A minibinder for a Lactiplantibacillus plantarum tyrosine recombinase

This site on the tyrosine-type recombinase/integrase of Lactiplantibacillus plantarum poses a problem of mixed chemistry. Leucines and a phenylalanine lie among small polar residues and charged side chains, spread over helices and loops. A binder has to cover the nonpolar patches while accommodating the polar groups beside them.

Target sequence: MGDFLLGYHYYLADVNRLALLIISQSGLRAGECIALKYEDLDFLHKTIRVDESWDSHHSIIKEPKTKNAKRTLPIPPKVMKILEGWIHYHRKVLFQNGISNPNHFLLYK

Starting binder, 67 residues in three helices: SPPSKAENKATIAEAIAITKELAKDDPELVETFTKNAKKAVDDPEKMKMYRLLLIELKKMKAERDAQ

Backbone model:
């Protein structure tokens, strides 16, 4: 049976798996993936917008190094469905645990 | 010393093979994965991520096989 990587429940306890799925399907750099916000996902057009990158050396978010690094990438529909399910779950869990995510980071924990 | 090109190719081939097995019903997902993975072979920073990804793919496969 071809479980489709394989429902969002595989990602619930380990956001690293979700990051690796996103990177493998988009070609993003790790810092760009960490900087993704809910609003960067366009579920109608099946795209991810890349506007910012995490700088691990300074622990800050900054713009990508080049103008070509600010871009919009197509994402396979089933990956977008996983991400949509993830956002609904993620908001619920953060709310239930009293955790604020004011910047709407996709991978906040 | 950094892994050889041959070692990188082997890592990428295994990651692709597991992805094909786990996502066989999703040819677009497999095609996109394969395209991006092959670009990583000569990119040391991407290869660090694909070595981690292979570890996770093996875990996901083991979890599926245990169901």
């Amino acid at each position: 049976m071809g479980d489709f990587l394989l429902g969002y429940h595989y990602y619930l306890a380990d956001v690293n798996r979700l990051a690796l799925l996103i990177i493998s399907q988009s070609g993003l750099r790790a810092g760009e993936c960490i900087a993704l916000k809910y609003e960067d996902l366009d579920f109608l057009h099946k795209t991810i917008r890349v506007d910012e990158s995490w700088d691990s050396h300074h622990s800050i978010i900054k713009e990508p190094k080049t103008k070509n690094a600010k871009r919009t990438l197509p994402i396979p529909p089933k990956v977008m469905k996983i991400l949509e399910g993830w956002i609904h779950y993620h908001r619920k869990v953060l709310f239930q645990n009293g955790i604020s995510n004011p910047n709407h980071f996709l991978l906040y924990k | 010393s950094p892994p050889s090109k041959a070692e990188n190719k082997a890592t990428i081939a295994e990651a692709i093979a597991i992805t094909k097995e786990l996502a066989k019903d999703d040819p677009e997902l497999v095609e996109t994965f394969t395209k991006n993975a092959k670009k990583a072979v000569d990119d040391p920073e991407k290869m660090k991520m694909y070595r981690l990804l292979l570890i996770e793919l093996k875990k996901m496969k083991a979890e599926r096989d245990a169901q």

All structures and binding effects here are model predictions, and none is an experimental finding. Each step makes one or more changes to the baseline, the best design so far, and is compared with it. Residues belong to the binder unless marked as the target's.

Step 1. L52E puts an acid in helix 3, where the leucine grazes target L20. Predicted binding with L52E worsens, and the change is dropped. The model cannot place this variant with confidence. A charge beside a nonpolar patch may be costly to strip of water.

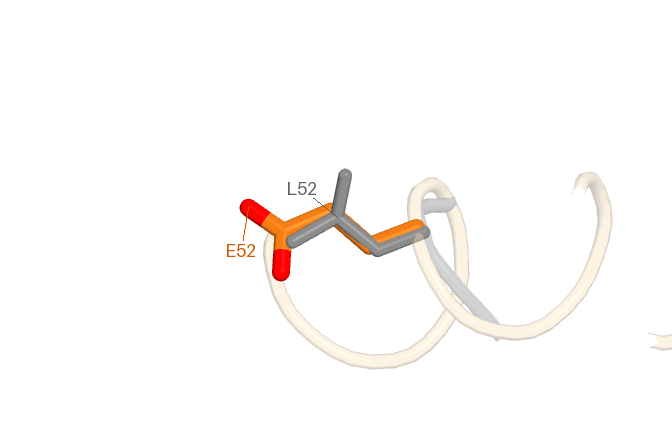
L52E overlaid on the baseline pose, with no target residue close enough to draw; close-ups show old side chains in gray, new ones in orange and target residues in blue. The close-ups each come from a single predicted structure, whose polar contacts are dashed; the description keeps to bonds found in a majority of the models.

Step 2. E45D shortens an acid early in helix 3 that has no lasting contact with the target. The variant's computed affinity increases greatly, and it becomes the baseline. D45 has no lasting contact either, so the contacts do not explain the gain.

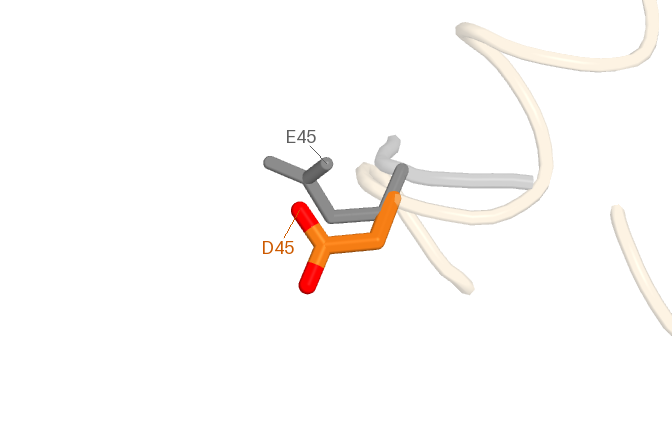
E45D, with no target residue near enough to be drawn.

Step 3. E63L replaces a glutamate late in helix 3 that forms a salt bridge with target R17. Swap in E63L and the binder ends up much weaker in the prediction, so E63 stays. No reliable pose emerges. Leucine cannot pair with arginine, and losing that pairing is the likely cost.

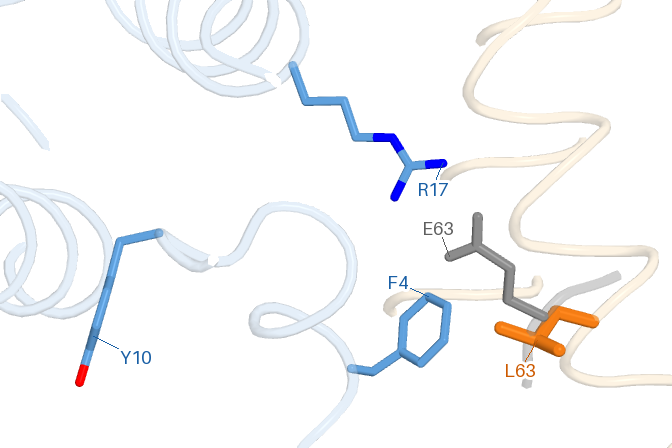
E63L with target F4, Y10 and R17.

Step 4. D26W, F33Q and R64K go in together. Loop residue D26 forms a salt bridge with target K78, although it is also near the like-charged target D3. F33 in helix 2 rests on target S24, and R64 in helix 3 on target F4. The expected effect on affinity is strongly detrimental, and all are discarded. The pose is uncertain. Losing a salt bridge or an aromatic ring could each matter, and this step cannot separate them.

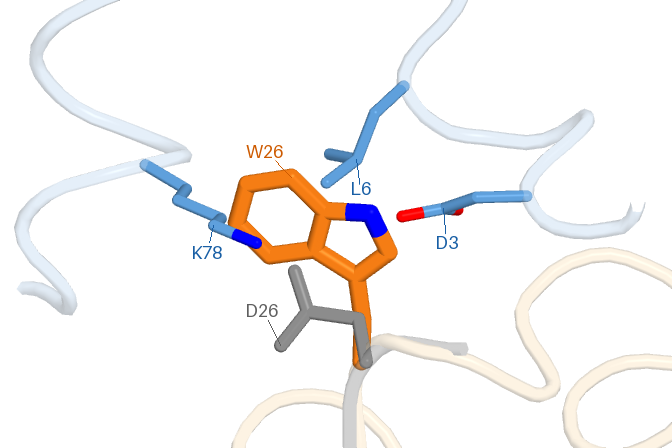
D26W overlaid on the baseline pose, with target D3, L6 and K78.

Step 5. T32F, N36L and K46L make three polar positions hydrophobic. In helix 2, T32 lies against target Q25 and P76, and N36 hydrogen-bonds to the backbone of target S24. K46 in helix 3 just reaches target G27. By the model's reckoning, this variant is a far weaker binder than the baseline, and it is set aside. It has no dependable pose. Crowding at position 32 or loss of the N36 hydrogen bond may contribute.

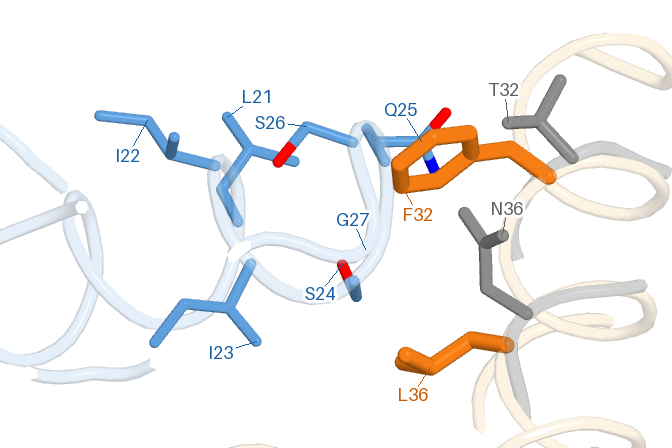
T32F and N36L overlaid on the baseline pose, with target residues L21 through G27.

Step 6. L22P is paired with K46L. L22 in helix 1 packs against target F4 and makes backbone hydrogen bonds with target F4 and L5, while K46 skims target G27. Binding with the pair is predicted to worsen, and neither is kept. P22 loses steady contact, and L46 only brushes target L28 and R29. Proline lacks a backbone NH and disrupts helices, which makes it the likelier cause, though it is not tested alone.

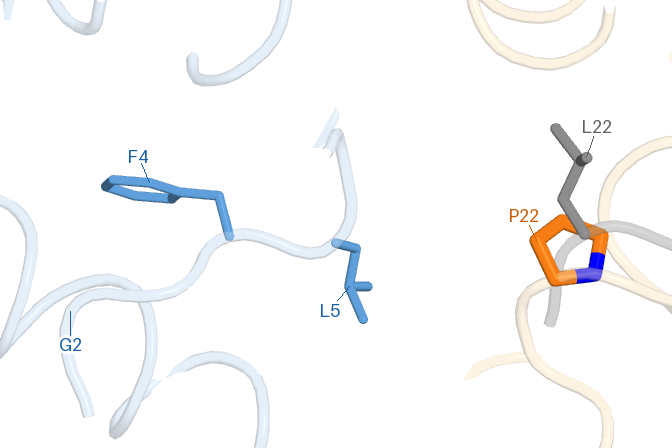
L22P with target G2, F4 and L5.

Step 7. T32N changes the helix 2 threonine lying against target Q25 and P76. Modelled affinity increases relative to the baseline, and N32 is carried forward. The asparagine gives up target P76 but still packs against target Q25 and now hydrogen-bonds to it, while L29 picks up target L5. Amides can both donate and accept hydrogen bonds, which probably suits asparagine to this glutamine.

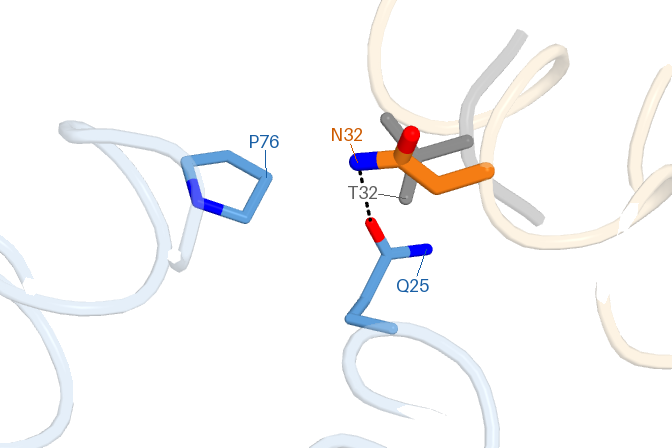
T32N with target Q25 and P76.

Step 8. L22I, D26Y and E56L are combined. L22 touches target F4, and D26 pairs with target K78. E56 in helix 3 forms a salt bridge with target R17 and lies against target L20. With these swapped in, the binder is expected to end up much weaker, and the baseline stands. The model finds no convincing pose. Both acids lose their charge and helix 1 gains a beta-branched residue, so the cause is unresolved.

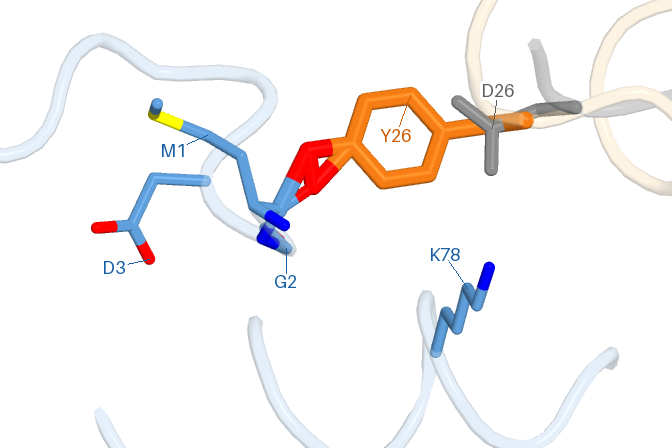
D26Y with target M1, G2, D3 and K78.

Step 9. A10K now accompanies D26Y and E56L. A10 in helix 1 makes no regular target contact, and the acids pair with target K78 and R17 as before. The computed effect on affinity is severely detrimental, and the set is dropped. K10 finds no partner. Y26 packs against target K78, L56 against target R17, and M49 gains target L20, but the E63 salt bridge to target R17 also disappears. The new packing seems too little to repay the lost charge pairs.

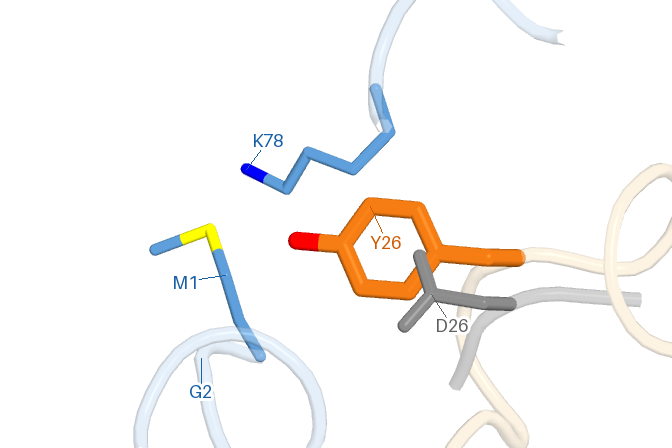
D26Y with target M1, G2 and K78.

Step 10. T19F joins D26Y and E56L. T19 in helix 1 has no persistent target contact, while D26 and E56 hold their salt bridges to target K78 and R17. The model rates this variant a stronger binder than the baseline, and all three changes are adopted. F19 reaches target F4, L20 and S24. Y26 lies along target K78, and L56 meets target N16 and L20. L29 also gains target V79 and M49 gains target R29, though K46 now sits near that arginine's like charge. Comparison with steps 8 and 9 suggests that F19 matters, perhaps by joining nonpolar patches. Each of those steps carries another change of its own, however, so the credit stays shared.

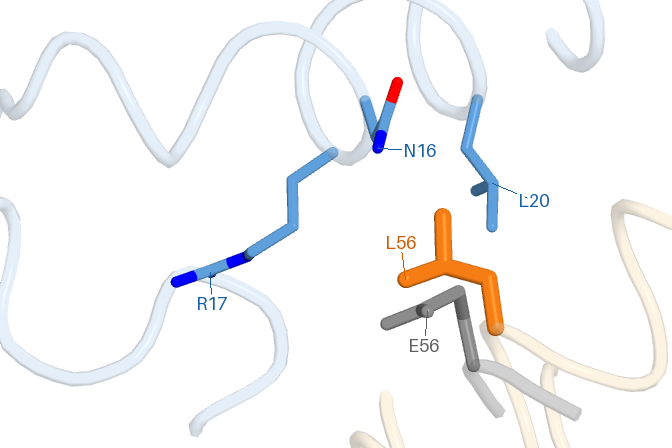
E56L with target N16, R17 and L20.

Step 11. N36Y comes with Q67N. N36 hydrogen-bonds to the backbone of target S24 and touches target G27, while the terminal Q67 grazes target D3. Modelled binding with the pair improves, giving a new baseline. Y36 spreads over target Q25, S26 and G27, and N67 has no stable contact. Y26 gains a hydrogen bond to target D3, and F33 a backbone hydrogen bond with target S24. A flat ring plausibly fits over these small serine and glycine residues, although the tyrosine's effect is not isolated.

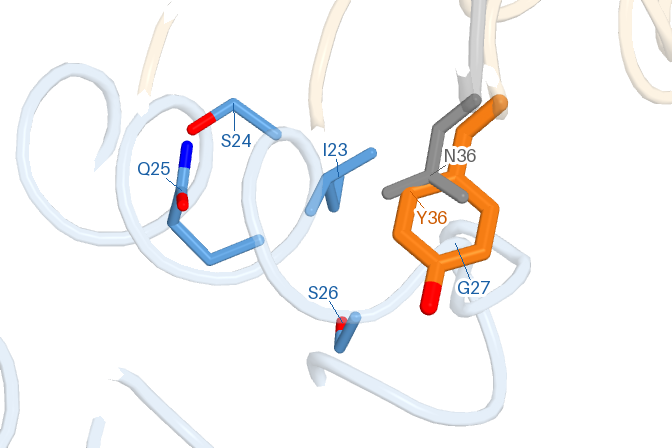
N36Y with target I23, S24, Q25, S26 and G27.

Step 12. F33Q is tried alone. F33 packs against target S24 and shares a backbone hydrogen bond with it. Predicted affinity decreases sharply relative to the baseline, so F33 remains. Q33 still touches target S24, and M60 gains target Y10, but the backbone bond is gone. The ring may help hold helix 2 in position in a way that a flexible polar chain cannot.

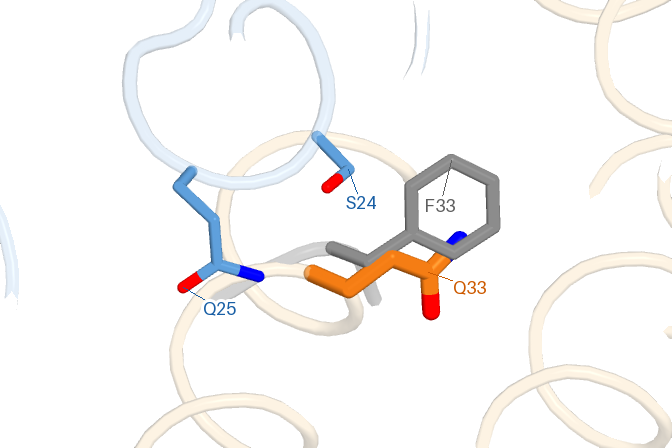
F33Q with target S24 and Q25.

Step 13. Y26W, Y36M and L56I are made at once. Y26 hydrogen-bonds to target D3 and touches target L5 and K78. Y36 covers target Q25 through G27, and L56 contacts target N16, R17 and L20. Swap these in and the predicted binder ends up weaker, so none is retained. W26 touches target L6 and K78 without the hydrogen bond, M36 misses target G27, and I56 misses target R17. F19 and L22 shift toward target L5, leaving target L20 and F4 respectively. Several small losses of fit may add up.

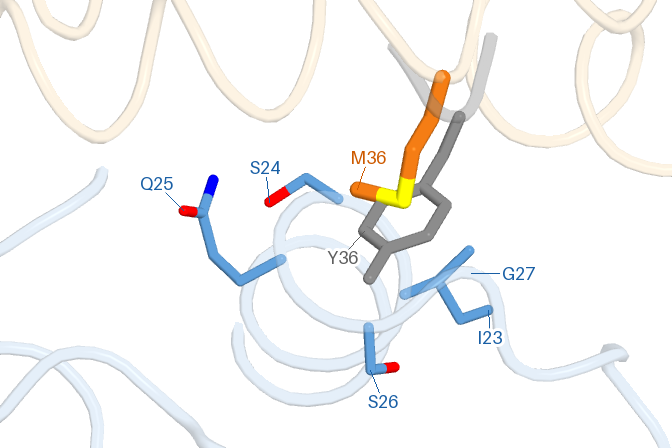
Y36M with target I23, S24, Q25, S26 and G27.

Step 14. F33L puts a smaller hydrophobic residue in place of the ring at target S24. The predicted effect on affinity is detrimental, and F33 is kept. L33 preserves both the packing and the backbone bond, while K46 gains a hydrogen bond to the backbone of target G27 and L52 meets target L20. However, F19 loses target L20 and S24, and Y26 loses its bond to target D3. Leucine costs less than glutamine does, suggesting that this position needs both hydrophobicity and bulk to support its neighbors.

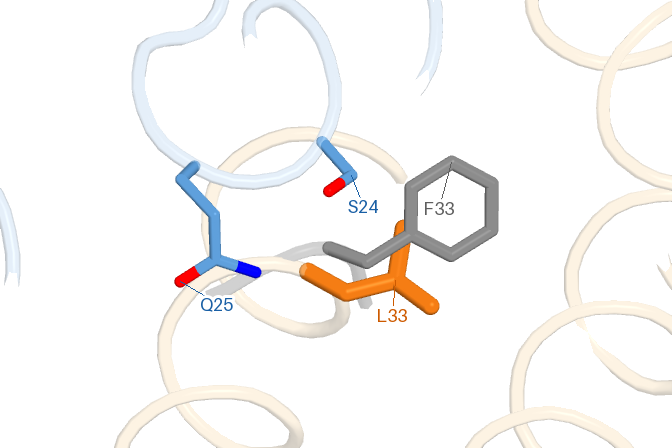
F33L with target S24 and Q25.

Step 15. F19H, L29Q and L53M alter a residue in each helix. F19 contacts target F4, L20 and S24, and L53 touches target L20. L29 packs against target Q25, P76 and V79, with a backbone hydrogen bond to that glutamine. By the model's estimate, the variant binds far more weakly than the baseline, and it is discarded. Its placement is unreliable. Adding polarity at the nonpolar contacts of positions 19 and 29 is a plausible cause.

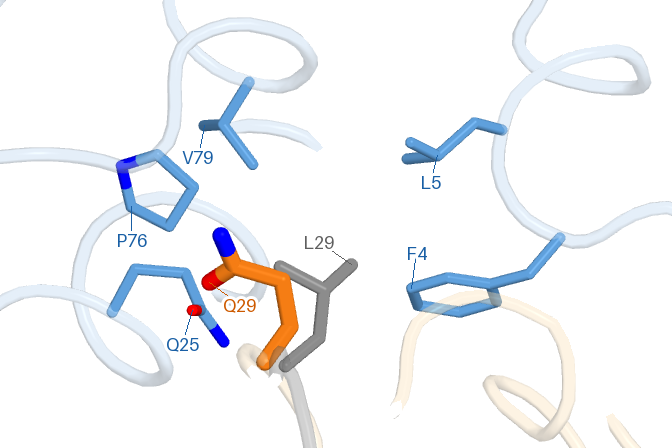
L29Q overlaid on the baseline pose, with target F4, L5, Q25, P76 and V79.

Step 16. D45N removes the charge from an aspartate that now sits at the fringe of target R29. Expected binding with D45N holds about level, and the baseline keeps D45. N45 makes the same faint contact, and K59 is no longer near the like charge of target R17. Since glutamate fares much worse than aspartate here, short length may matter more than charge.

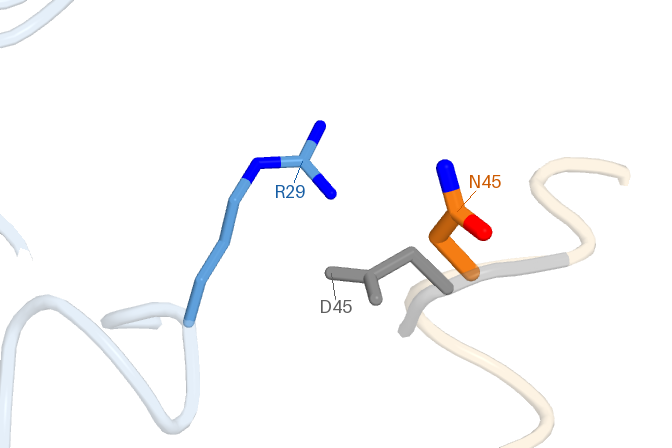
D45N with target R29.

Step 17. L29N is combined with D45E. L29 sits against target Q25, P76 and V79, and D45 grazes target R29. The variant's computed affinity falls steeply, and both changes are dropped. No trustworthy pose is found. Asparagine likely suits the proline and valine poorly, but D45E undoes step 2 and could account for much of the loss itself.

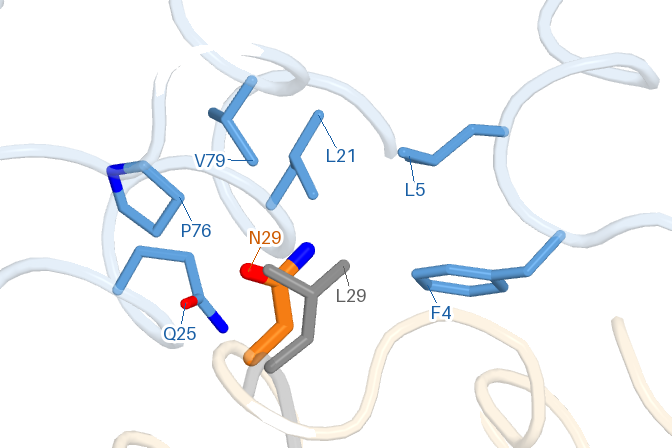
L29N overlaid on the baseline pose, with target F4, L5, L21, Q25, P76 and V79.

Step 18. Y36Q and K46W go in together. Y36 covers target Q25 through G27, and K46 lies against target R29 despite their like charges. With this swap the binder ends up much weaker in the model, and the baseline is unchanged. W46 packs against target G27, L28 and R29, but Q36 only skims target S24, S26 and G27. The Y26 bond to target D3, the N32 packing on target Q25 and the F33 backbone bond all vanish. Either losing the tyrosine or adding tryptophan's bulk may unseat helix 2.

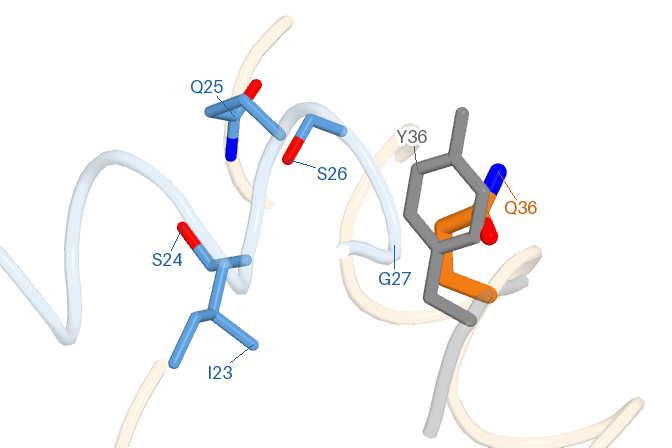
Y36Q with target I23, S24, Q25, S26 and G27.

Step 19. L57M changes a helix 3 leucine that rests on target L20. Essentially no effect on affinity is expected, and L57 stays. M57 keeps the contact, M60 also reaches target L20, and L22 loses target F4. Either nonpolar side chain appears to serve here.

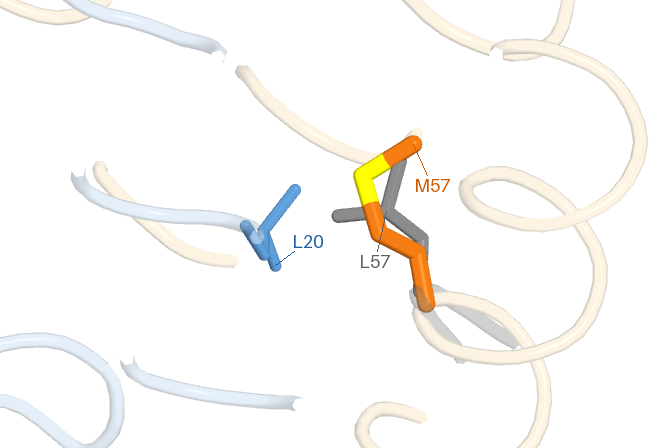
L57M with target L20.

The best design is the baseline from step 11, carrying T19F, D26Y, T32N, N36Y, E45D, E56L and Q67N. It is predicted to bind far better than the start, and the model is confident in its interface.

Final sequence: SPPSKAENKATIAEAIAIFKELAKDYPELVENFTKYAKKAVDDPDKMKMYRLLLILLKKMKAERDAN

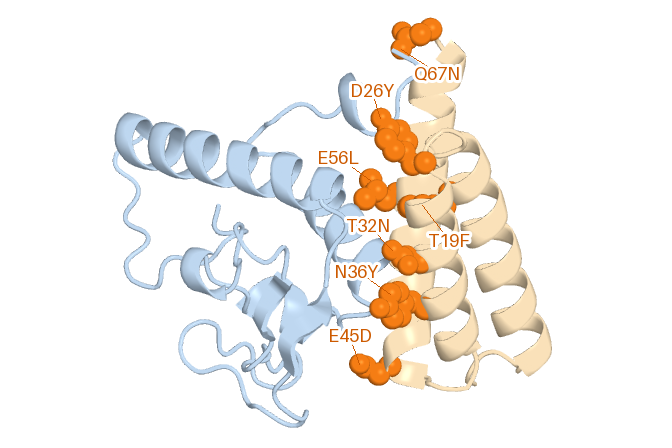
The final complex, with the target in pale blue, the binder in pale orange and side chains that differ from the start as orange spheres.

The predictions favor a hydrophobic center over target F4 and L20. F19 spans the two, with L22, A23 and M60 on the phenylalanine and L53, L56 and L57 on the leucine, where position 57 also accepts methionine. Along target S24 through G27, they favor phenylalanine at 33, an asparagine at 32 that hydrogen-bonds to target Q25, and tyrosine at 36, with L29 covering target P76 and V79. Y26 serves both target D3 and K78. The support for positions 19, 26, 29, 36 and 56 comes only from combined changes.

At the rim, the modelled design pairs acids with arginines, E63 with target R17 and D43 with target R29, and position 45 does best with a short side chain, aspartate or asparagine. The predictions argue against glutamate at 45 or 52, leucine at 63, and smaller or polar residues at 33. More tentatively, they disfavor proline at 22, polar residues at 19 or 29, and giving up the salt bridges at 26 and 56 without added nonpolar packing to compensate.